# Side-chain changes in a nanobody designed against a Pseudomonas transcriptional regulator

The target was a transcriptional regulator from Pseudomonas, or possibly one domain of it.

Target sequence: MSMAMTSQQQVEYLIGQVNALVGQIKLAKNSKGELGRIQAAEQLGHLRGYLTSLEHGGLILQQDGGRLHAALDRYAHFLKGHA

Starting nanobody, numbered sequentially along the chain: QVQLQESGGGLVQAGGSLRLSCAASGTSISIYTMGWYRQAPGKERELVAGITNLGNTKYADSVKSRFTISRDNAKNTVYLQMNSLKPEDTAVYYCAAFRFGTKDEEYWGQGTQVTVSS

Modelled complex:
């Protein structure tokens, strides 16, 4: 089996997920998207849980974890601004 | 500096097909969400189709099943295949690129005219 991702690969994966979620919201800018916002908020929770699991398991460098928390907080703020 | 160049527009009869291309320079599109928008005279610009950096797609209801967006990251190009064209599809079509990184990035092409005659 291909083995565990490096810390940098984990960062790239999570940033890519955040970019895709923001992209979906930007593409749907005129949609009546309360369902889309609910789905985005749910996915934010999943990404936070994923990051927490990596940190708990020692699978990500502390500074990379901090960067990802900041990125997820920026995503949460972006969601608030796109009600 | 990111630049987007659309091509492939033109005049086509109703029922025909066109393929639009949007070639990007100045960055790799692999990290961007790409979109095609259109604007007819006197109307607001509207989303036609979009594709995220992960490949998730979205289409306007009016073009669903007739249009297909795709991306070729190796060629740094995004495409819009437009089948079964109708006069209502007549518009200037714009390519857009979006990225949420350390700052929000948003880039637009100059547009390409698509005219569908009956």
């Amino acid at each position: 089996m291909s083995m565990a991702m490096t810390s940098q690969q984990q960062v790239e994966y999570l940033i890519g997920q955040v970019n895709a979620l923001v992209g979906q919201i930007k593409l749907a800018k005129n949609s009546k998207g309360e369902l889309g916002r609910i789905q985005a908020a749910e996915q934010l929770g999943h990404l936070r849980g994923y990051l927490t699991s990596l940190e708990h398991g020692g699978l990500i460098l502390q500074q990379d974890g901090g960067r990802l928390h900041a990125a997820l907080d920026r995503y949460a703020h972006f969601l608030k601004g796109h009600a | 500096q990111v630049q987007l160049q659309e091509s492939g527009g033109g005049l086509v009869q109703a029922g025909g097909s066109l393929r639009l291309s949007c070639a990007a320079s100045g960055t790799s599109i692999s990290i961007y969400t790409m979109g095609w928008y259109r604007q007819a005279p006197g109307k607001e610009r509207e989303l036609v189709a979009g594709i995220t950096n992960l490949g998730n797609t979205k289409y306007a209801d009016s073009v669903k099943s007739r249009f297909t967006i795709s991306r070729d990251n190796a060629k740094n190009t995004v495409y819009l295949q437009m089948n079964s064209l109708k006069p209502e599809d007549t518009a200037v079509y714009y390519c857009a690129a979006f990225r949420f990184g350390t700052k929000d990035e948003e880039y637009w092409g100059q547009g390409t005219q698509v005219t569908v005659s009956s």

All structures and outcomes below were computed rather than measured, and real binding may differ.

Trial 1. The change Asn56→Phe, in CDR2 of the nanobody, was predicted to be neutral. The asparagine had formed a hydrogen bond with target Gln24, and the phenylalanine rested against the same residue instead. Packing apparently compensated for the lost polar contact, and the starting design remained the running best.

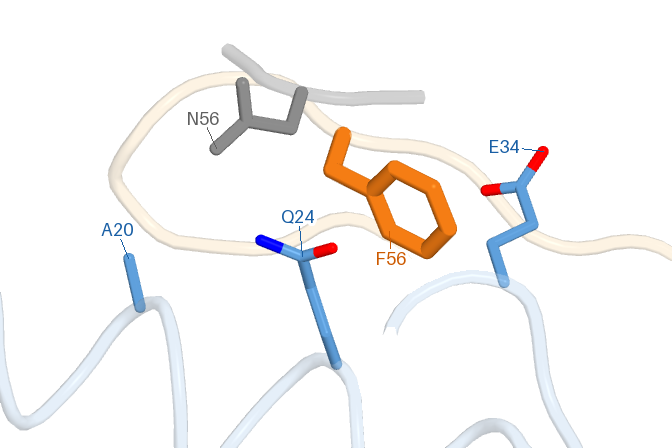
Asn56→Phe with target Ala20, Gln24 and Glu34, showing the old side chain in gray, the new one in orange and target residues in blue. These views use one predicted model apiece and draw its polar contacts as dashes; the text follows the consensus of the predictions, so the two can differ.

Trial 2. With Phe98→Asn in CDR3, predicted binding was much weaker. The phenylalanine had lain against target Lys26, whose long hydrocarbon stem is a suitable partner for a ring. The variant could not be placed reliably on the target, but a small polar amide probably failed to replace that nonpolar surface.

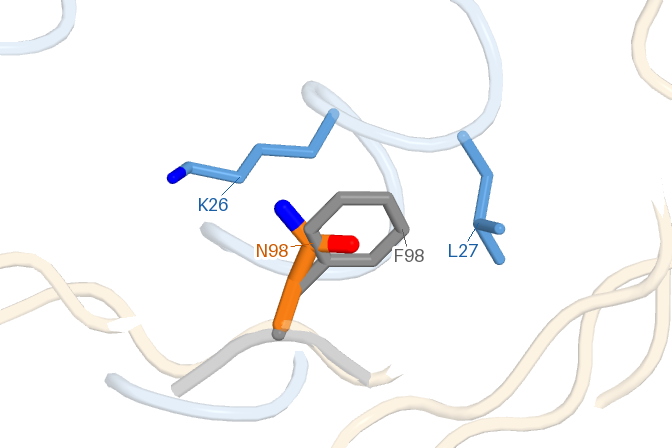
Phe98→Asn, overlaid on the earlier design's pose, with target Lys26 and Leu27.

Trial 3. Glu105→Tyr, also in CDR3, left predicted binding essentially unchanged. The glutamate had only grazed target Lys26, and the tyrosine made no consistent contact with the target. Neither side chain appeared to contribute much, and the change was not kept.

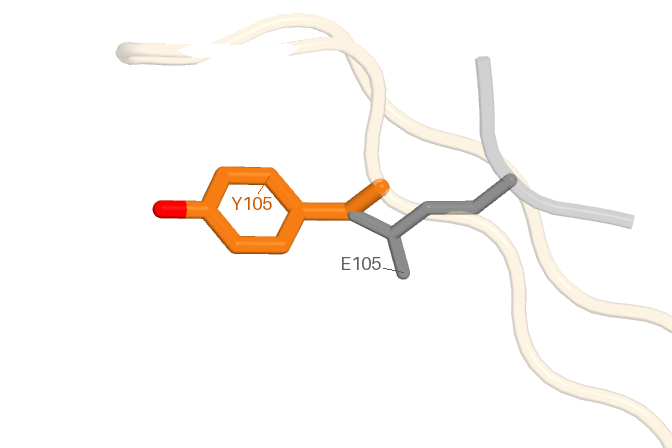
Glu105→Tyr, with no target residue near enough to be drawn.

Trial 4. Phe98→Leu in CDR3 was predicted to be deleterious. It removed the ring that had met target Lys26, and no dependable binding arrangement emerged. The penalty was smaller than with asparagine, suggesting that hydrophobicity met part of this position's needs, while the ring's size or flatness also mattered.

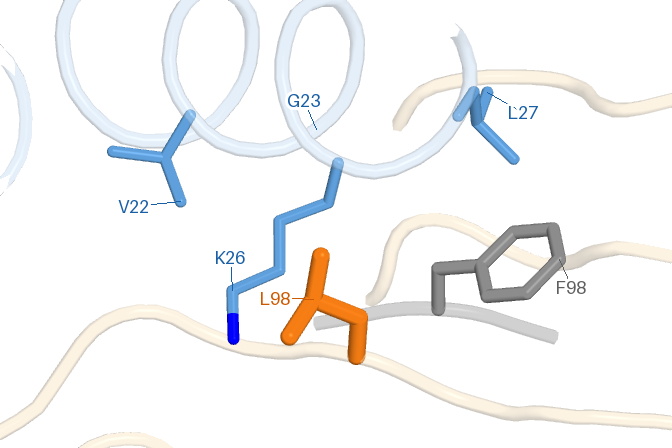
Phe98→Leu with target Val22, Gly23, Lys26 and Leu27.

Trial 5. Thr52→His in CDR2 weakened predicted binding. The threonine had sat against Ala20 on a target helix, whereas the variant's position on the target was uncertain. An alanine lets a partner approach closely, so there may have been too little room for an imidazole ring.

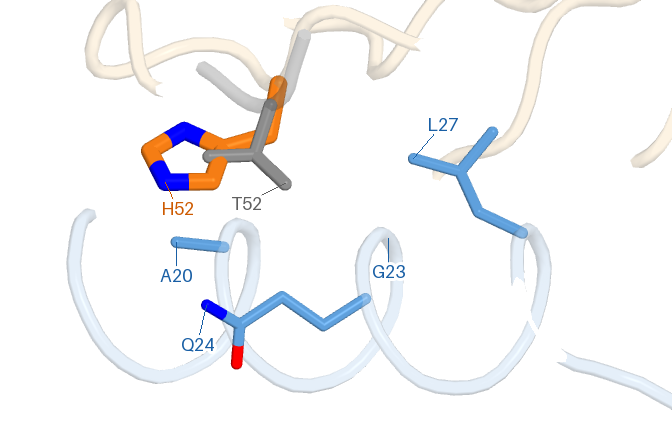
Thr52→His with target Ala20, Gly23, Gln24 and Leu27.

Trial 6. At the same position, Thr52→Tyr was predicted to be deleterious. A large aromatic group replaced the compact side chain beside target Ala20, and the complex could not be modelled with confidence. Together with the histidine result, this suggested a limit on size.

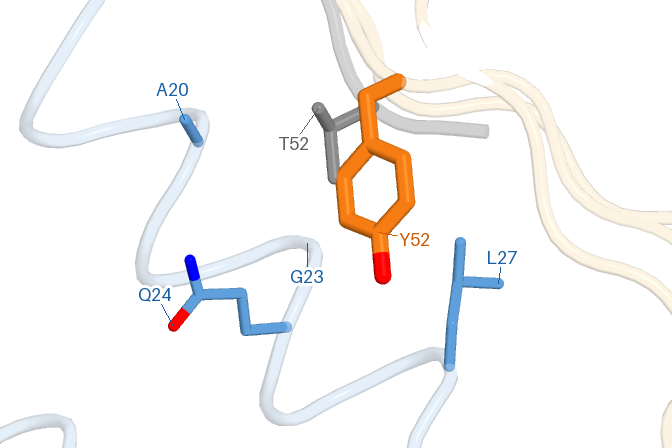
Thr52→Tyr with target Ala20, Gly23, Gln24 and Leu27.

Trial 7. After Ile31→Ala in CDR1, predicted binding was about the same. Both residues only brushed target Asn19. Elsewhere, binder Tyr37 gained a hydrogen bond to the backbone of target Leu27, while binder Thr52 and Phe98 came against target Gln24 and Leu27, respectively. These additions brought no net advantage, for reasons the contacts did not reveal, and the change was not kept.

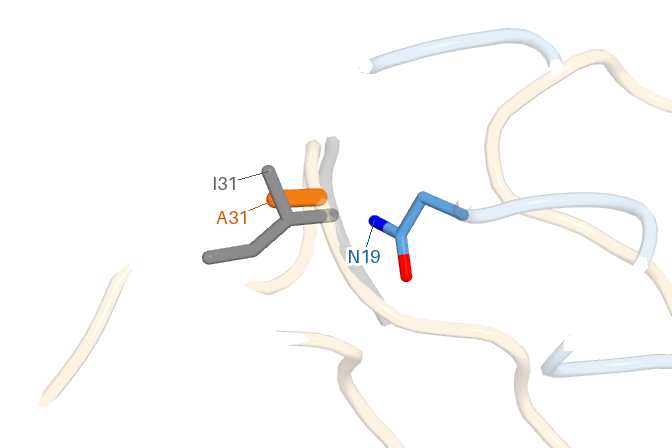
Ile31→Ala with target Asn19.

Trial 8. Leu54→Gln in CDR2 gave weaker predicted binding. The leucine had touched target Gln17 and Ala20, and the glutamine retained only the contact with Ala20. A branched nonpolar side chain probably covered this part of the helix better than a flexible amide.

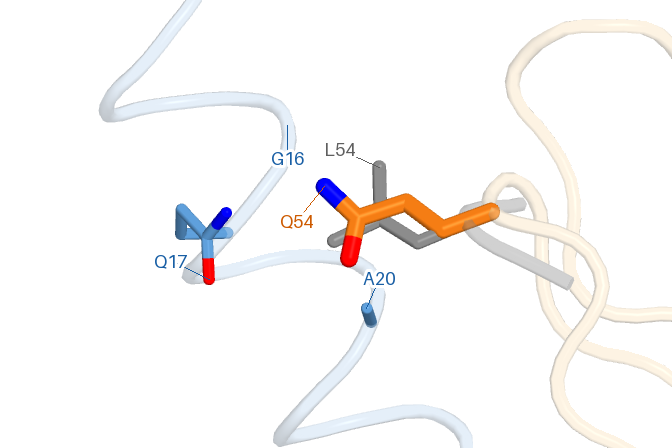
Leu54→Gln with target Gly16, Gln17 and Ala20.

Trial 9. The CDR3 change Glu106→Leu was predicted to be deleterious. The glutamate had made only marginal contact with target Lys26, and the variant had no reliable placement, so direct contacts did not explain the result. Longer-range attraction to the lysine or an effect on loop shape may have been involved.

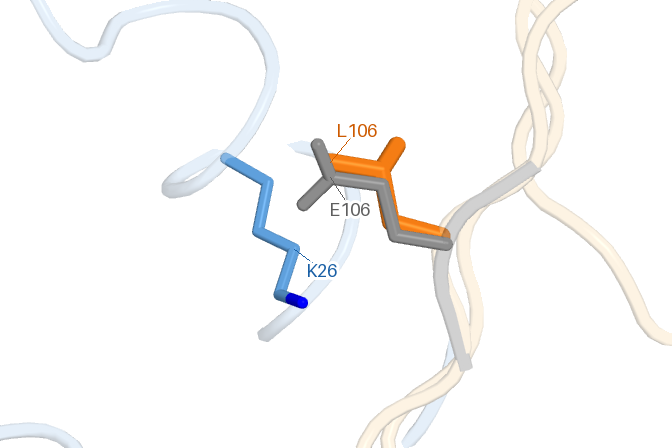
Glu106→Leu, overlaid on the earlier design's pose, with target Lys26.

Trial 10. Thr33→Glu in CDR1 made predicted binding much weaker. The threonine had fitted against target Gly23 and Leu27, and no trustworthy arrangement was found for the variant. A longer, charged side chain probably suited this close, largely nonpolar surface poorly, since burying a carboxylate without a partner is costly.

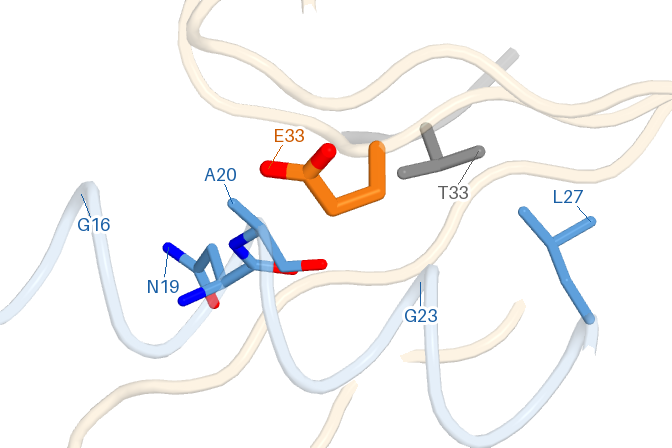
Thr33→Glu with target Gly16, Asn19, Ala20, Gly23 and Leu27.

Trial 11. Thr33→Leu was predicted to be strongly deleterious. The threonine's fit against target Gly23 and Leu27 gave way to an uncertain complex. Charge was therefore unlikely to be the only constraint here. Leucine may have been too bulky, and it offered no polar group to the helix backbone.

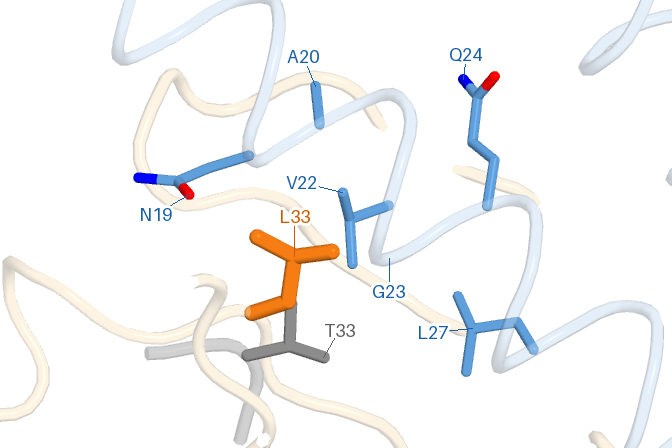
Thr33→Leu with target Asn19, Ala20, Val22, Gly23, Gln24 and Leu27.

Trial 12. With Thr33→Asn, predicted binding was stronger. The asparagine kept the contact with target Gly23, gave up that with Leu27, and formed hydrogen bonds to the backbone and side chain of target Asn19. Binder Asn53 also gained a hydrogen bond to target Asn19, while binder Thr52 and Phe98 settled against target Gly23. Because asparagine and leucine are similar in shape, the benefit probably came from a short, neutral amide able to donate and accept hydrogen bonds. This variant became the running best.

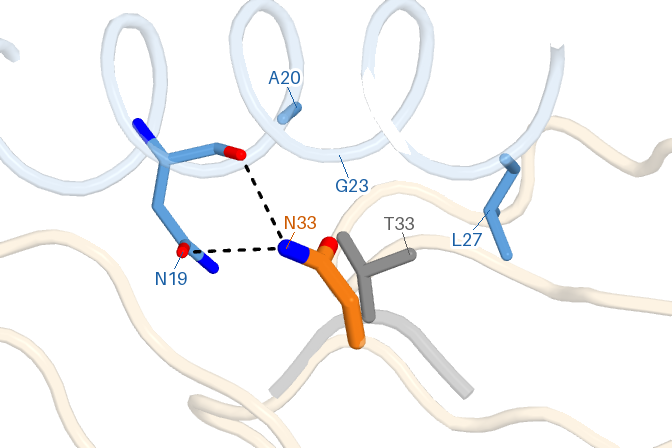
Thr33→Asn with target Asn19, Ala20, Gly23 and Leu27.

Trial 13. Phe100→Leu, in CDR3 of the design now carrying Asn33, weakened predicted binding. The ring had spanned target Val18 and Val22 on one helix and Arg74, Tyr75 and Phe78 on another. Leucine preserved the backbone hydrogen bond to target Asn19, but its side chain reached only Val22. It apparently underfilled the site, and a new contact between binder Lys58 and target Ala28 did not make up the difference.

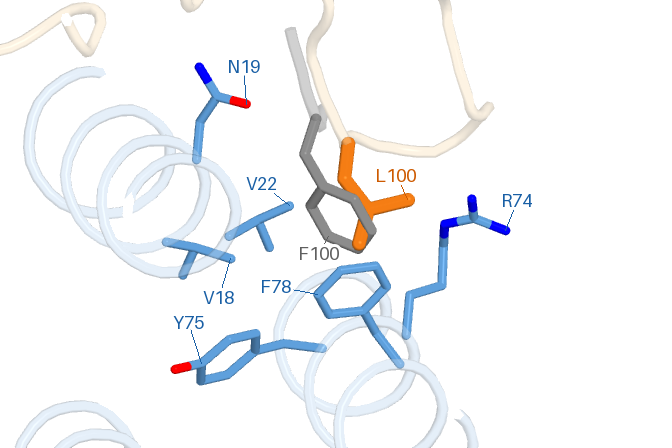
Phe100→Leu with target Val18, Asn19, Val22, Arg74, Tyr75 and Phe78.

Trial 14. Asn56→Phe, repeated in the Asn33 background, was predicted to be neutral. In the running best, Asn56 leaned on target Gln24 without its earlier hydrogen bond, and the phenylalanine did likewise. The larger side chain found no further partner and was not retained.

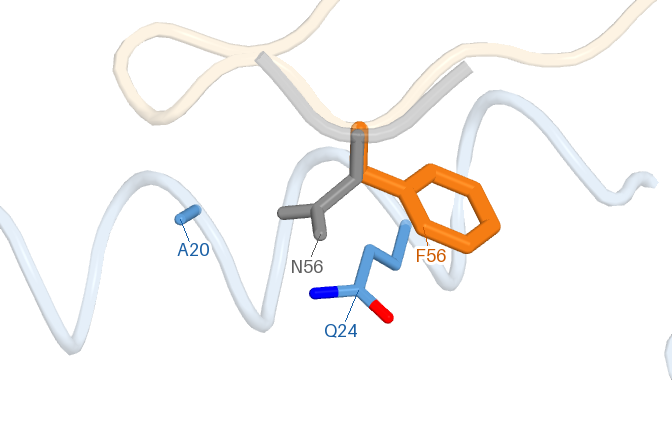
Asn56→Phe with target Ala20 and Gln24.

Trial 15. For Gly50→Gln in CDR2, predicted binding was far weaker. The glycine had made only glancing contact with target Leu27, and the variant's binding geometry was unresolved. Glycine may have mattered for the space it left, with an added side chain crowding either the target helix or neighboring binder residues.

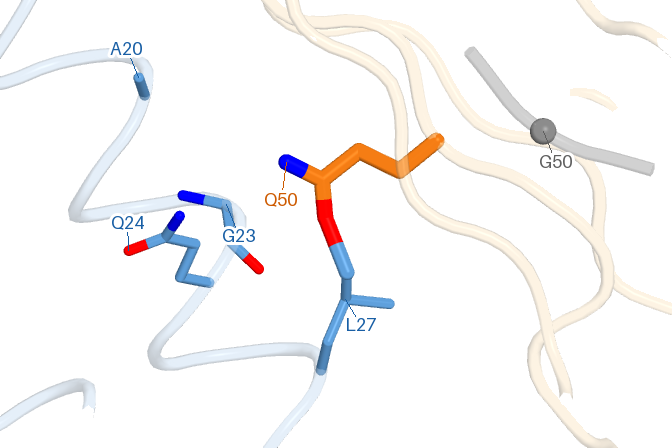
Gly50→Gln with target Ala20, Gly23, Gln24 and Leu27.

Trial 16. Thr102→Glu in CDR3 was predicted to be beneficial. The threonine had scarcely reached target Arg74, whereas the glutamate lay along target Arg67 and formed a salt bridge with it. Its extra length and negative charge probably allowed it to engage this basic residue. Although binder Leu54 lost contact with target Gln17, the variant, carrying both Asn33 and Glu102, became the running best.

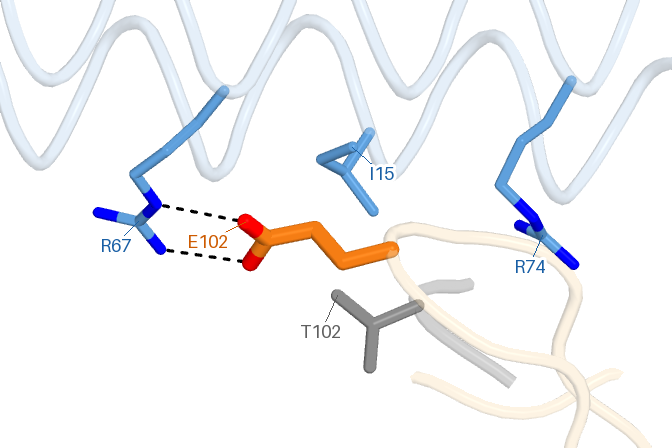
Thr102→Glu with target Ile15, Arg67 and Arg74.

Trial 17. Gly101→Arg in CDR3 greatly weakened predicted binding. The glycine backbone had formed a hydrogen bond with target Arg74, which the new arginine only skimmed. The salt bridges from binder Glu102 to target Arg67 and from binder Asp104 to target Arg74 were also lost. Asp104 paired with target Lys26 instead, and binder Leu54 regained target Gln17. A bulky positive residue near the target's arginines may have caused repulsion, or the loop may have needed glycine's flexibility.

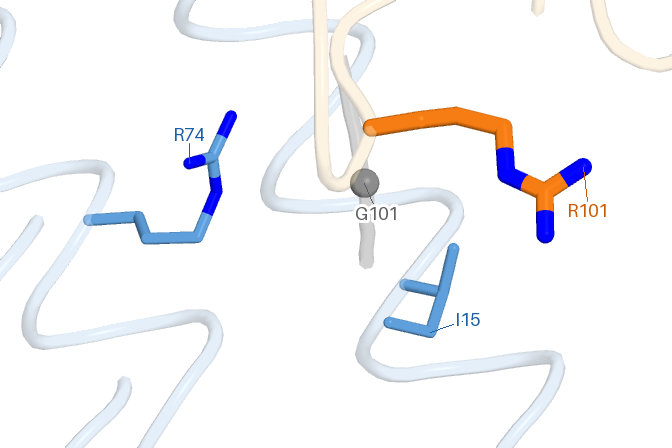
Gly101→Arg with target Ile15 and Arg74.

Trial 18. Asn56→Glu in CDR2 made no appreciable difference to predicted binding. The glutamate maintained the packing against target Gln24 and added a hydrogen bond to it. That bond may have offered little over bonding to water, and the change was not kept.

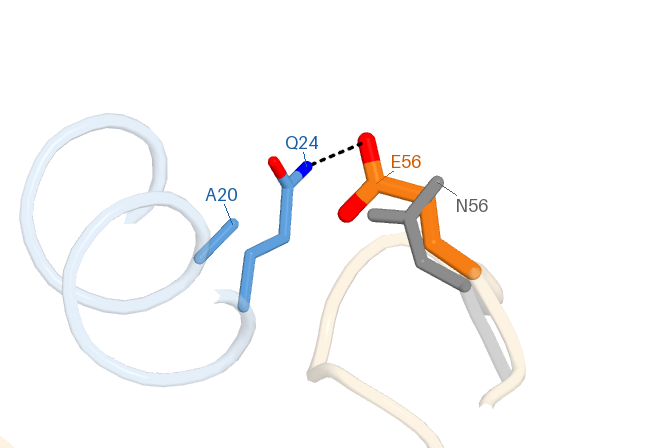
Asn56→Glu with target Ala20 and Gln24.

The best design overall carried Thr33→Asn and Thr102→Glu. Its predicted binding was much stronger than that of the starting nanobody, and its interface was modelled with moderate confidence.

Final sequence: QVQLQESGGGLVQAGGSLRLSCAASGTSISIYNMGWYRQAPGKERELVAGITNLGNTKYADSVKSRFTISRDNAKNTVYLQMNSLKPEDTAVYYCAAFRFGEKDEEYWGQGTQVTVSS

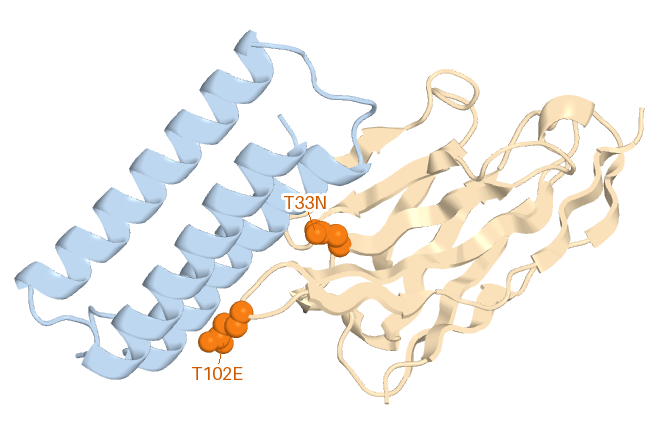
The whole final complex, with the target in pale blue, the binder in pale orange and the side chains from Thr33→Asn and Thr102→Glu as orange spheres.

Along the target helix bearing Asn19, Ala20 and Gly23, the predictions favored compact side chains and neutral hydrogen-bonding groups. Target Asn19 was central, bonding with binder Asn33 and Asn53 and with the backbones of binder Ile31 and Phe100. Around it, they favored nonpolar cover: binder Phe100 between the helices, Phe98 against target Gly23, Lys26 and Leu27, and Leu54 against target Ala20. Toward target Arg67 and Arg74, they favored an acidic CDR3, with Glu102 and Asp104 forming salt bridges and Gly101 supplying a backbone hydrogen bond.

Binder positions 31, 56 and 105 tolerated the changes tried without benefiting from them. The predictions argued against enlarging Gly50 or Thr52, placing glutamate or leucine at position 33, and removing the ring of Phe98 or Phe100. They also disfavored glutamine at position 54, leucine at position 106 and, strongly, arginine at position 101 beside the target's basic surface.